The target was the bacterial large ribosomal subunit protein uL22.

Target sequence (residues cited without a prefix): MEVQAITRYARMSPKKMREVARTIQGRKAPEAVDLLGIIPRKSARLIAKTLKSAIANAENNANLSADSLVVKTAVIENGPVLKRFKAAAKGSAAPRRKKMSHIRIVLADGNN

Starting antibody Fv (heavy chain H: and light chain L:, each numbered sequentially): VH: EVQLQQSGPELVKPGASVKMSCKASGYTFTYYMMHWVKQKPGQGLEWIGYIYALIDLIKYNEKFKGKATLTSDKSSSTAYMELSSLASEDSAVYYCARSENSIGLGYWGQGTLVTVSA VL: NIMMTQSPSSLAVSAGEKVTMSCKSSQSLFNEFRGKNFLAWYQQKPGQSPKLLIYWASNRYSGVPDRFTGSGSGTDFTLTISSVQAEDLAVYYCHQYVDDYTFGGGTKLEIK

Co-folded model of the target and the binder:
């Protein structure tokens, strides 16, 4: 009844990812794909890849039509924070932080 | 049913500003982008920008940056557009229209006529 | 910016005749992510707001009579009205929603 896809270690902060993930919560899967296609943000493209994977899993592994699927869960989990140093003027190093995210999309058959 | 009710006509002088409204009903206001479109008398349609209230996303046509300001009030389900430094070329009907996501603008307001007269 | 060019700028036909009008874009309107051409057609009758007729280049919007047919792909698109009726007196606009949401200049249809 439920099918999921997970993308781990997406190179985008959880805050930025959650803003877009909220837009697809509870929507029919085709409508969510359409919406993510018009939001002009990199996070929308990243989430859409995971959503398309979940749709493919439902079609291939559960023989469900994409048109019957609803986004039950669109959750962003905190991934690791990468510590980086970049050369600054006069040879000093400045610390940098790169936040990463895990994307989880759960689809359910919403035939009503 | 989905309805977009726009504020009434405006007669304004050059150099002034005007703020018009688009009150939405019959749907969850924050779920859809609200677009604004300009139409000069007897002329075609020109996209101004949109606001997506759910995530506070605003996008402008570059031609209208500095001219138009888009805002919204989620509690009253109302989108607003303010036009500044009005000139004769700003005389037009201004429409609000709800995006149907990737299938275009499915619902339109009745339009707000702005007339800029010395 | 994606430029949209419509032709002809106006035409007049008798009721019952077939009408064809063209819309060309300066860039492809095919969205590879969604697999659709992001082109719409609108009808604007005198004194009225525009109404959506066609989306994804060829799909009729709800309530649109089947005499309206959209076709084309990439950069070349056509709206056809198979048997024009008196109520079809309007200006027809094409519209791309890939980026910056550009409208064509319109084709005015008159009924003799």
């Amino acid at each position: 009844m439920e099918v999921q896809a997970i993308t781990r270690y997406a190179r985008m902060s959880p805050k930025k990812m959650r803003e877009v993930a909220r837009t697809i919560q509870g929507r029919k899967a085709p409508e969510a794909v359409d919406l993510l296609g018009i939001i002009p943000r990199k996070s929308a493209r990243l989430i859409a890849k995971t959503l398309k994977s979940a749709i493919a899993n439902a079609e291939n592994n559960a023989n469900l039509s994409a048109d019957s699927l609803v986004v039950k869960t669109a959750v962003i989990e905190n991934g690791p924070v990468l510590k980086r140093f970049k050369a600054a003027a006069k040879g000093s190093a400045a610390p940098r932080r790169k936040k990463m995210s895990h994307i989880r999309i759960v689809l359910a058959d919403g035939n009503n | 049913e989905v309805q977009l009710q726009q504020s009434g006509p405006e007669l304004v002088k050059p150099g002034a500003s005007v703020k018009m409204s688009c009150k939405a009903s019959g749907y969850t206001f924050t779920y859809y982008m609200m677009h604004w479109v300009k139409q000069k008398p007897g002329q075609g349609l020109e996209w101004i920008g949109y606001i997506y209230a759910l995530i506070d996303l605003i996008k402008y046509n570059e031609k209208f940056k500095g001219k138009a300001t888009l805002t919204s009030d989620k509690s009253s389900s109302t989108a607003y557009m303010e036009l500044s430094s009005l000139a004769s070329e700003d005389s037009a009907v201004y429409y609000c229209a709800r995006s149907e996501n990737s299938i275009g603008l499915g619902y339109w307001g009745q339009g707000t006529l702005v007339t800029v007269s010395a | 910016n994606i430029m949209m060019t419509q032709s002809p700028s106006s035409l007049a036909v008798s009721a019952g005749e077939k009408v064809t009008m063209s819309c060309k874009s300066s860039q492809s309107l095919f969205n590879e992510f969604r697999g659709k051409n992001f082109l719409a057609w609108y009808q604007q009758k005198p004194g009225q707001s525009p109404k959506l007729l066609i989306y994804w280049a060829s799909n009729r919007y709800s309530g649109v009579p089947d005499r309206f047919t959209g076709s084309g792909s990439g950069t070349d698109f056509t709206l056809t009205i198979s048997s024009v009726q008196a109520e079809d007196l309007a200006v027809y606009y094409c519209h791309q929603y890939v980026d910056d949401y550009t409208f064509g200049g319109g084709t005015k249809l008159e009924i003799k």

All structures and shifts in binding were predicted by computation, and none was checked experimentally.

## Variant 1

H:M33F replaced a CDR-H1 methionine that lay against target I38 and I39, while L:E32D shortened a CDR-L1 residue with no stable target contact. When the pair was modeled, the complex was greatly stabilized, and this variant became the reference. H:F33 touched L35 and I38, L:D32 stayed free, and L:F33 gained V33. The ring probably suited the hydrophobic helix surface, although the changes were not tested separately.

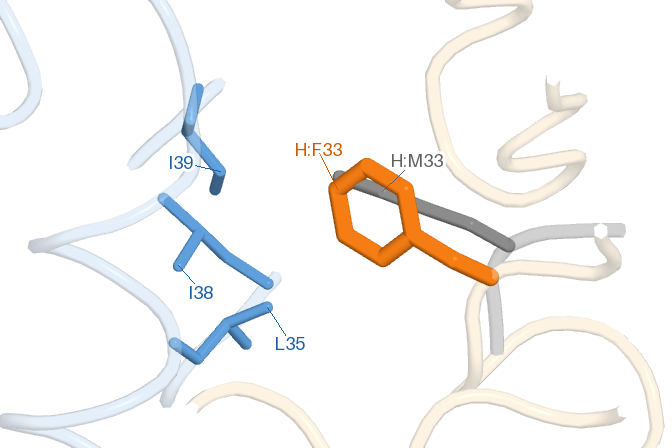
H:M33F beside target L35, I38 and I39, with the old side chain gray, the new one orange and target residues blue. The close-ups each come from a single predicted structure, whose polar contacts are dashed; the text goes by what most predictions agree on, which may be fewer bonds.

## Variant 2

H:Y52M removed a CDR-H2 ring that touched T23 and L35 and hydrogen-bonded to R27. H:N101D altered a CDR-H3 residue contacting D34, L35 and I38. The predicted verdict was sharply reduced binding. No reliable pose emerged, but losing the ring and placing a carboxylate near target D34 were both plausible costs.

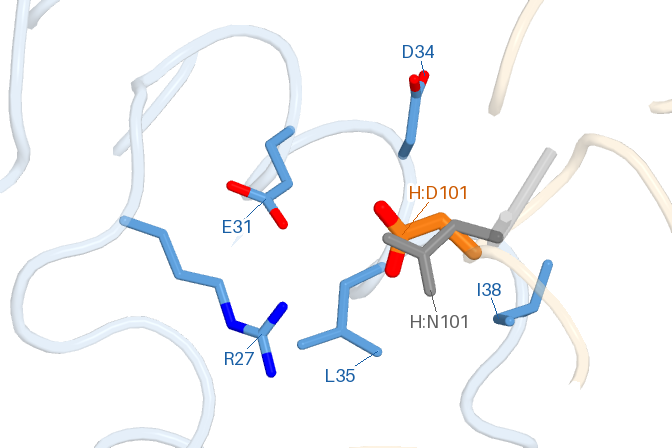
H:N101D with target R27, E31, D34, L35 and I38.

## Variant 3

H:I55P, H:L57I and H:N101I were evaluated together. In CDR-H2, H:I55 had touched E19 and T23, and H:L57 had touched P40; H:N101 had met D34, L35 and I38. The result was a looser predicted binder than the reference. H:I57 added I39, but H:P55 kept only E19 and H:I101 only D34. H:Y52 and H:L54 also lost T23, suggesting that proline distorted their loop.

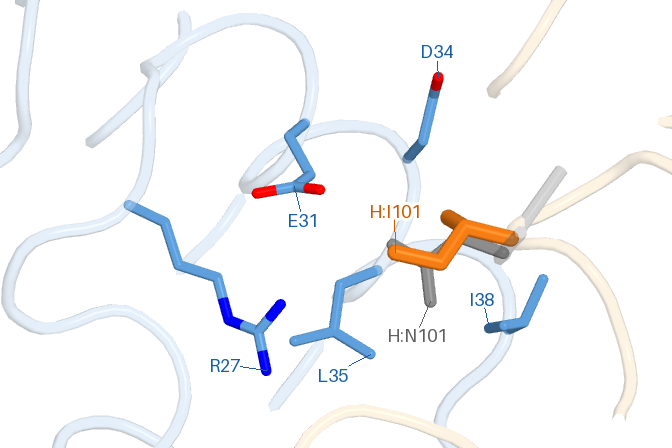
H:N101I with target R27, E31, D34, L35 and I38.

## Variant 4

H:Y32F changed a CDR-H1 residue without lasting contacts, and H:Y52L replaced the tyrosine that engaged T23, R27 and L35. The variant showed much poorer predicted binding and could not be placed confidently on the target. Together with variant 2, this hinted that H:52 needed an aromatic ring rather than hydrophobicity alone.

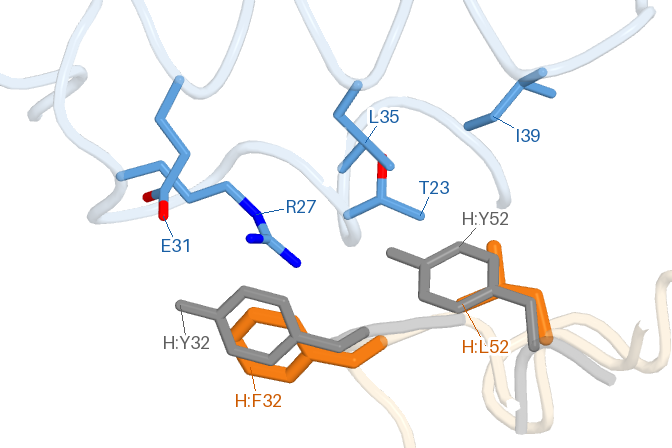
H:Y52L and H:Y32F with target T23, R27, E31, L35 and I39.

## Variant 5

H:Y50W enlarged a CDR-H2 residue that only grazed I38 and P40, and H:N101L replaced the asparagine against D34, L35 and I38. The pair amounted to a predicted upgrade to binding and was carried forward. H:W50 rested on I38 and P40, while H:L101 kept the asparagine's partners and added E31. Both probably buried more nonpolar surface around I38.

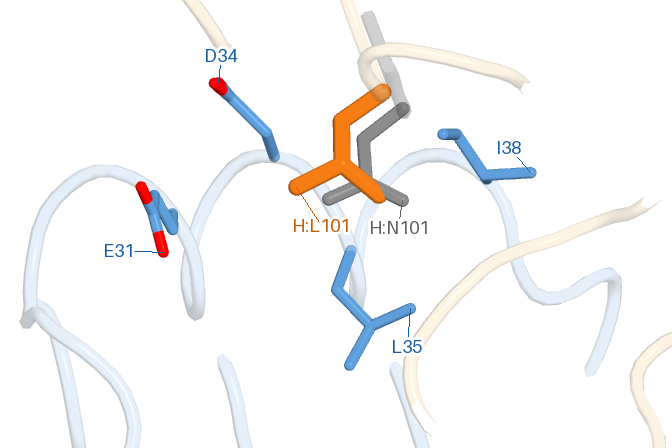
H:N101L with target E31, D34, L35 and I38.

## Variant 6

H:F33D, H:W50L and L:F33M removed rings that had covered L35 and I38, I38 and P40, and V33 and K52, respectively. When these changes were modeled, the complex was severely destabilized. No dependable pose was obtained. Lost aromatic packing and a charge facing hydrophobic residues were likely causes.

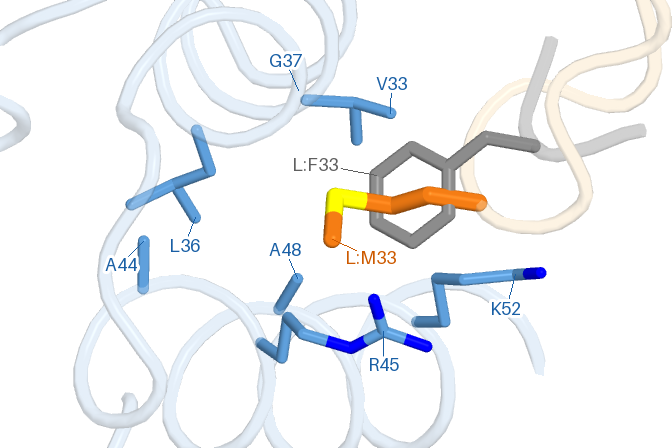
L:F33M with target V33, L36, G37, A44, R45, A48 and K52.

## Variant 7

This variant combined H:Y31G, H:L101H and H:S102K. H:Y31 had leaned on R27, H:L101 had spanned E31, D34, L35 and I38, and H:S102 had hydrogen-bonded to D34. The computed verdict was reduced binding. H:G31 kept only a backbone hydrogen bond to R27, H:H101 lost L35 and I38, and H:K102 touched D34 and I38 without forming a salt bridge. Thinner packing may have contributed, as may repulsion from H:E100, now close to target E31.

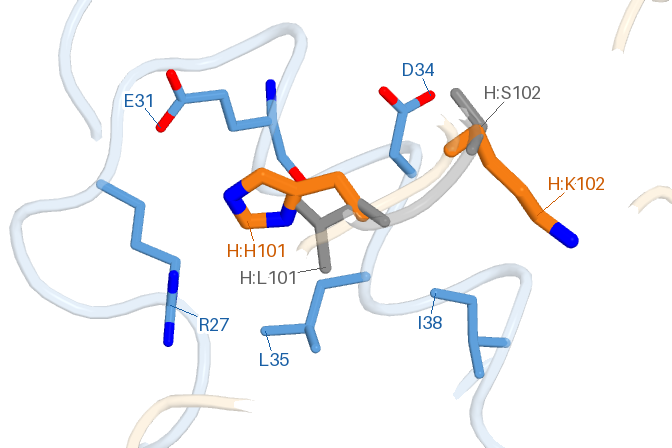
H:L101H and H:S102K with target R27, E31, D34, L35 and I38.

## Variant 8

H:F33W and H:L101I altered residues that shared L35 and I38, while H:L54R replaced a CDR-H2 leucine that touched T23 and made a backbone hydrogen bond to R22. The resulting binder was predicted to be far looser than the reference. Its pose was uncertain, but a larger ring or a β-branched side chain may have fitted poorly against the helix.

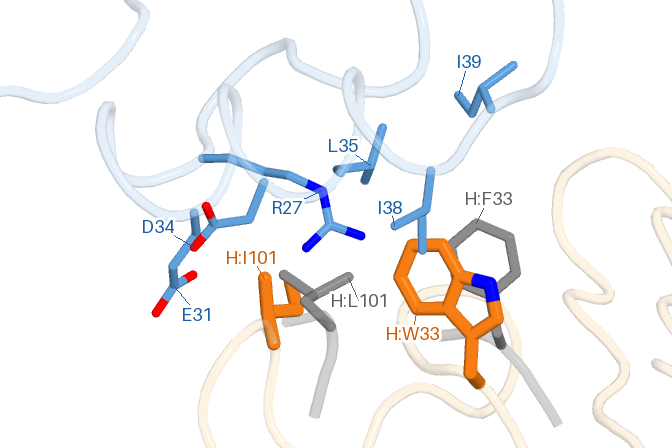
H:L101I and H:F33W with target R27, E31, D34, L35, I38 and I39.

## Variant 9

H:L54P changed the leucine beside R22 and T23, and L:F33I replaced the CDR-L1 ring on V33 and K52. The variant showed much poorer binding in the model. H:P54 made no persistent contact. L:I33 shifted to G37 and R45, with a backbone hydrogen bond to K52, and L:D32 gained a salt bridge to R45. These gains apparently did not offset the lost packing.

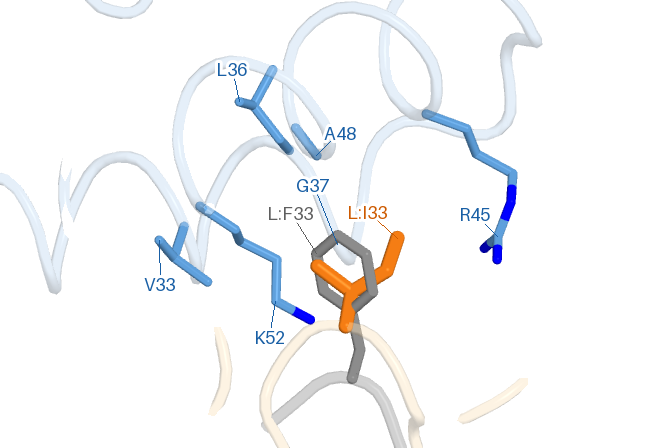
L:F33I with target V33, L36, G37, R45, A48 and K52.

## Variant 10

H:Y31W enlarged the CDR-H1 ring on R27, H:S102A removed the hydroxyl bonded to D34, and L:N59T changed a noncontacting CDR-L2 residue. The set was a computed upgrade to binding and became the reference. H:W31 retained both packing and the backbone hydrogen bond with R27, and H:A102 still touched D34. L:F33 gained P30, while H:L101 lost E31. The broader indole may have covered the arginine better, and the serine's hydrogen bond seemed dispensable.

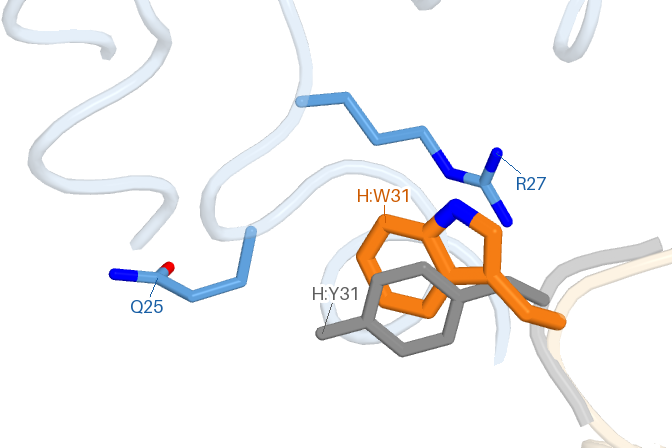
H:Y31W with target Q25 and R27.

## Variant 11

H:Y52F removed the hydroxyl from the tyrosine that touched T23 and L35 and bonded to R27. L:N37Y in CDR-L1 and L:Y97I in CDR-L3 changed residues lacking stable contacts. When these were modeled, the complex was stabilized, and all three were kept. H:F52 touched only T23, the new light-chain residues remained free, and H:L101 picked up contacts with E31 and I38. The hydroxyl appeared unnecessary, but the changed residues' own contacts did not explain the gain.

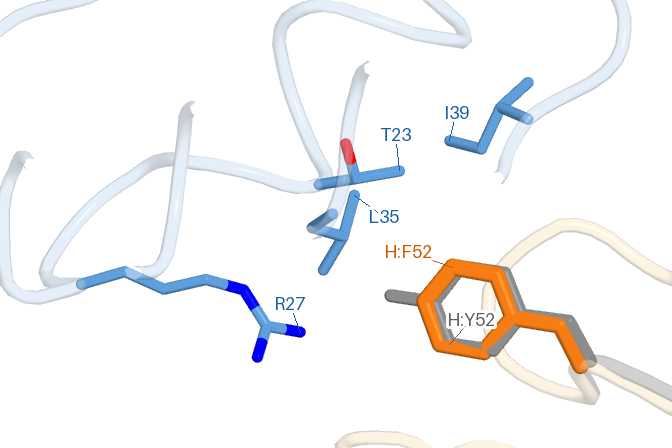
H:Y52F with target T23, R27, L35 and I39.

## Variant 12

H:L54Q replaced the leucine on T23, and L:Y101F changed a CDR-L3 residue that brushed I38. The predicted verdict was essentially unchanged binding, so the reference stood. H:Q54 kept T23 and hydrogen-bonded to R27, while L:F101 still only skimmed I38. The new bond may simply have repaid the cost of desolvating an amide.

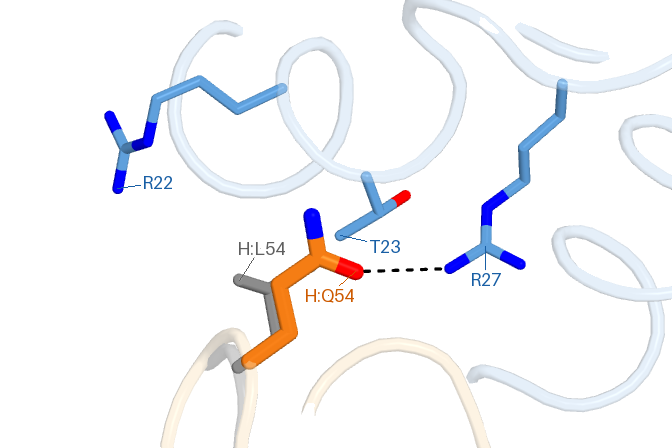
H:L54Q with target R22, T23 and R27.

## Variant 13

Under evaluation were H:L54V, which shortened the side chain on T23, and L:R34S, which removed a CDR-L1 arginine that touched P30 and formed a salt bridge with D34. The binder was computed to be much looser than the reference. Both new residues made only marginal contact, and H:W50, H:L57 and H:L101 lost I38, I39 and L35, respectively. Losing both reach and the charge pair probably loosened the wider interface.

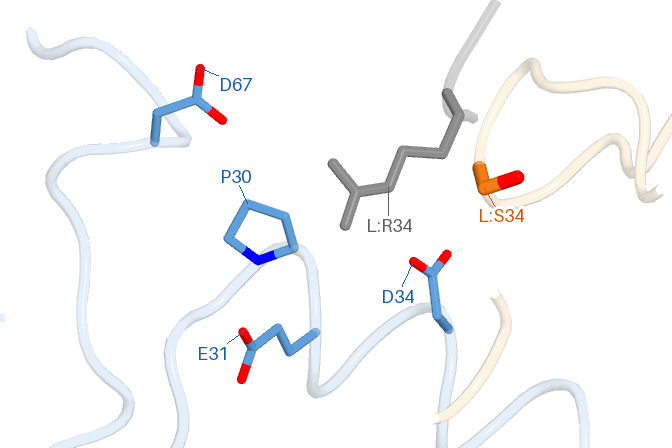
L:R34S with target P30, E31, D34 and D67.

## Variant 14

H:F33W enlarged the ring on L35 and I38, and L:F33R replaced the ring among P30, V33, K52 and I55. The variant showed far poorer predicted binding. H:W33 kept both partners, but H:W50 lost P40. L:R33 retained only V33 and formed a salt bridge with D34. That charge pair was probably a poor substitute for aromatic packing, although crowding by tryptophan could also have contributed.

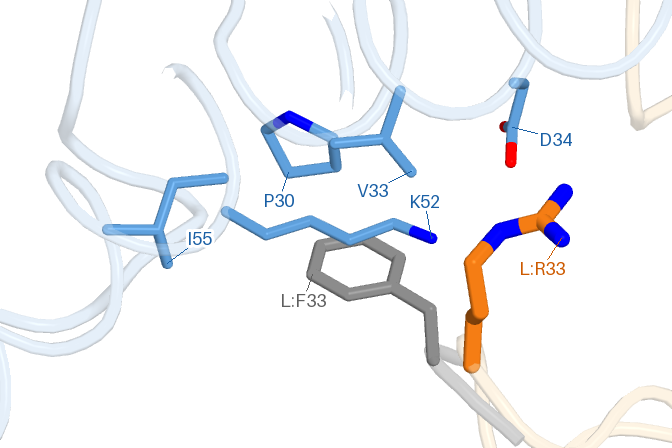
L:F33R with target P30, V33, D34, K52 and I55.

## Variant 15

H:W31R replaced the indole on R27, H:L54E the leucine on T23, and L:F33I the ring contacting P30, V33, K52 and I55. Together they were a predicted downgrade to binding. H:R31 hydrogen-bonded to the backbone of T23 and Q25 but sat near the like-charged R27, with which H:E54 formed a salt bridge. L:I33 moved to L36, G37, R45 and A48, while H:W50 and H:L101 lost I38. As in variant 9, new polar contacts seemed not to compensate for displaced packing.

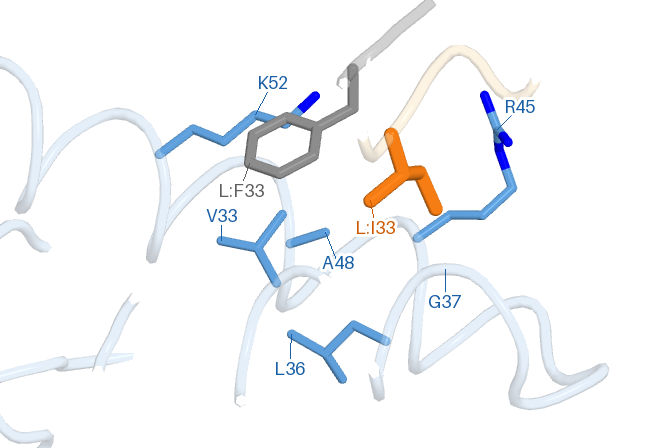
L:F33I, with the old binder laid onto the new pose, beside target V33, L36, G37, R45, A48 and K52.

## Final design and target preferences

Variant 11 was the best overall, with a confidently modeled interface and far better predicted binding than the start. It carried H:Y31W, H:M33F, H:Y50W, H:Y52F, H:N101L, H:S102A, L:E32D, L:N37Y, L:N59T and L:Y97I.

Final sequence: VH: EVQLQQSGPELVKPGASVKMSCKASGYTFTWYFMHWVKQKPGQGLEWIGWIFALIDLIKYNEKFKGKATLTSDKSSSTAYMELSSLASEDSAVYYCARSELAIGLGYWGQGTLVTVSA VL: NIMMTQSPSSLAVSAGEKVTMSCKSSQSLFNDFRGKYFLAWYQQKPGQSPKLLIYWASTRYSGVPDRFTGSGSGTDFTLTISSVQAEDLAVYYCHQIVDDYTFGGGTKLEIK

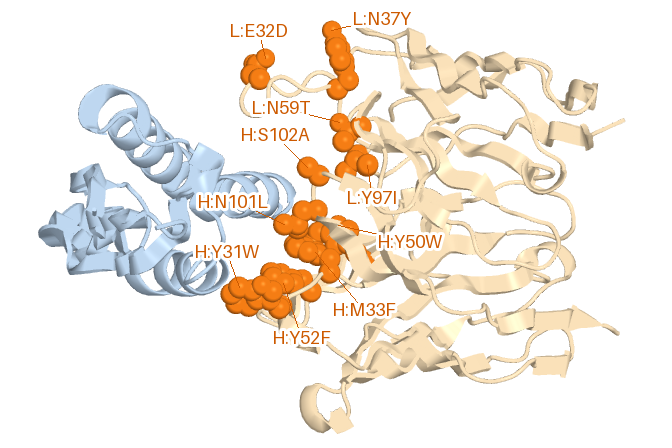
The final complex, with the target pale blue, the binder pale orange and side chains differing from the start as orange spheres.

Because every variant combined changes, the preferences of single positions remained inferences. The predictions favored hydrophobic coverage of target L35, I38 and P40 by phenylalanine at H:33, tryptophan at H:50 and leucine at H:101. They also favored aromatic rings at H:31 against R27, at H:52 against T23, and at L:33 among P30, V33, K52 and I55. Target D34 was best served by arginine at L:34 and a small residue at H:102. Aliphatic residues at H:54, H:55 and H:57 covered E19, T23 and I39, with glutamine tolerated at H:54.

The predictions disfavored variants with proline in CDR-H2, nonaromatic residues at H:52 or L:33, aspartate or tryptophan at H:33, aspartate, histidine or isoleucine at H:101, or serine at L:34. Added hydrogen bonds and salt bridges brought no predicted benefit when hydrophobic packing was lost alongside them.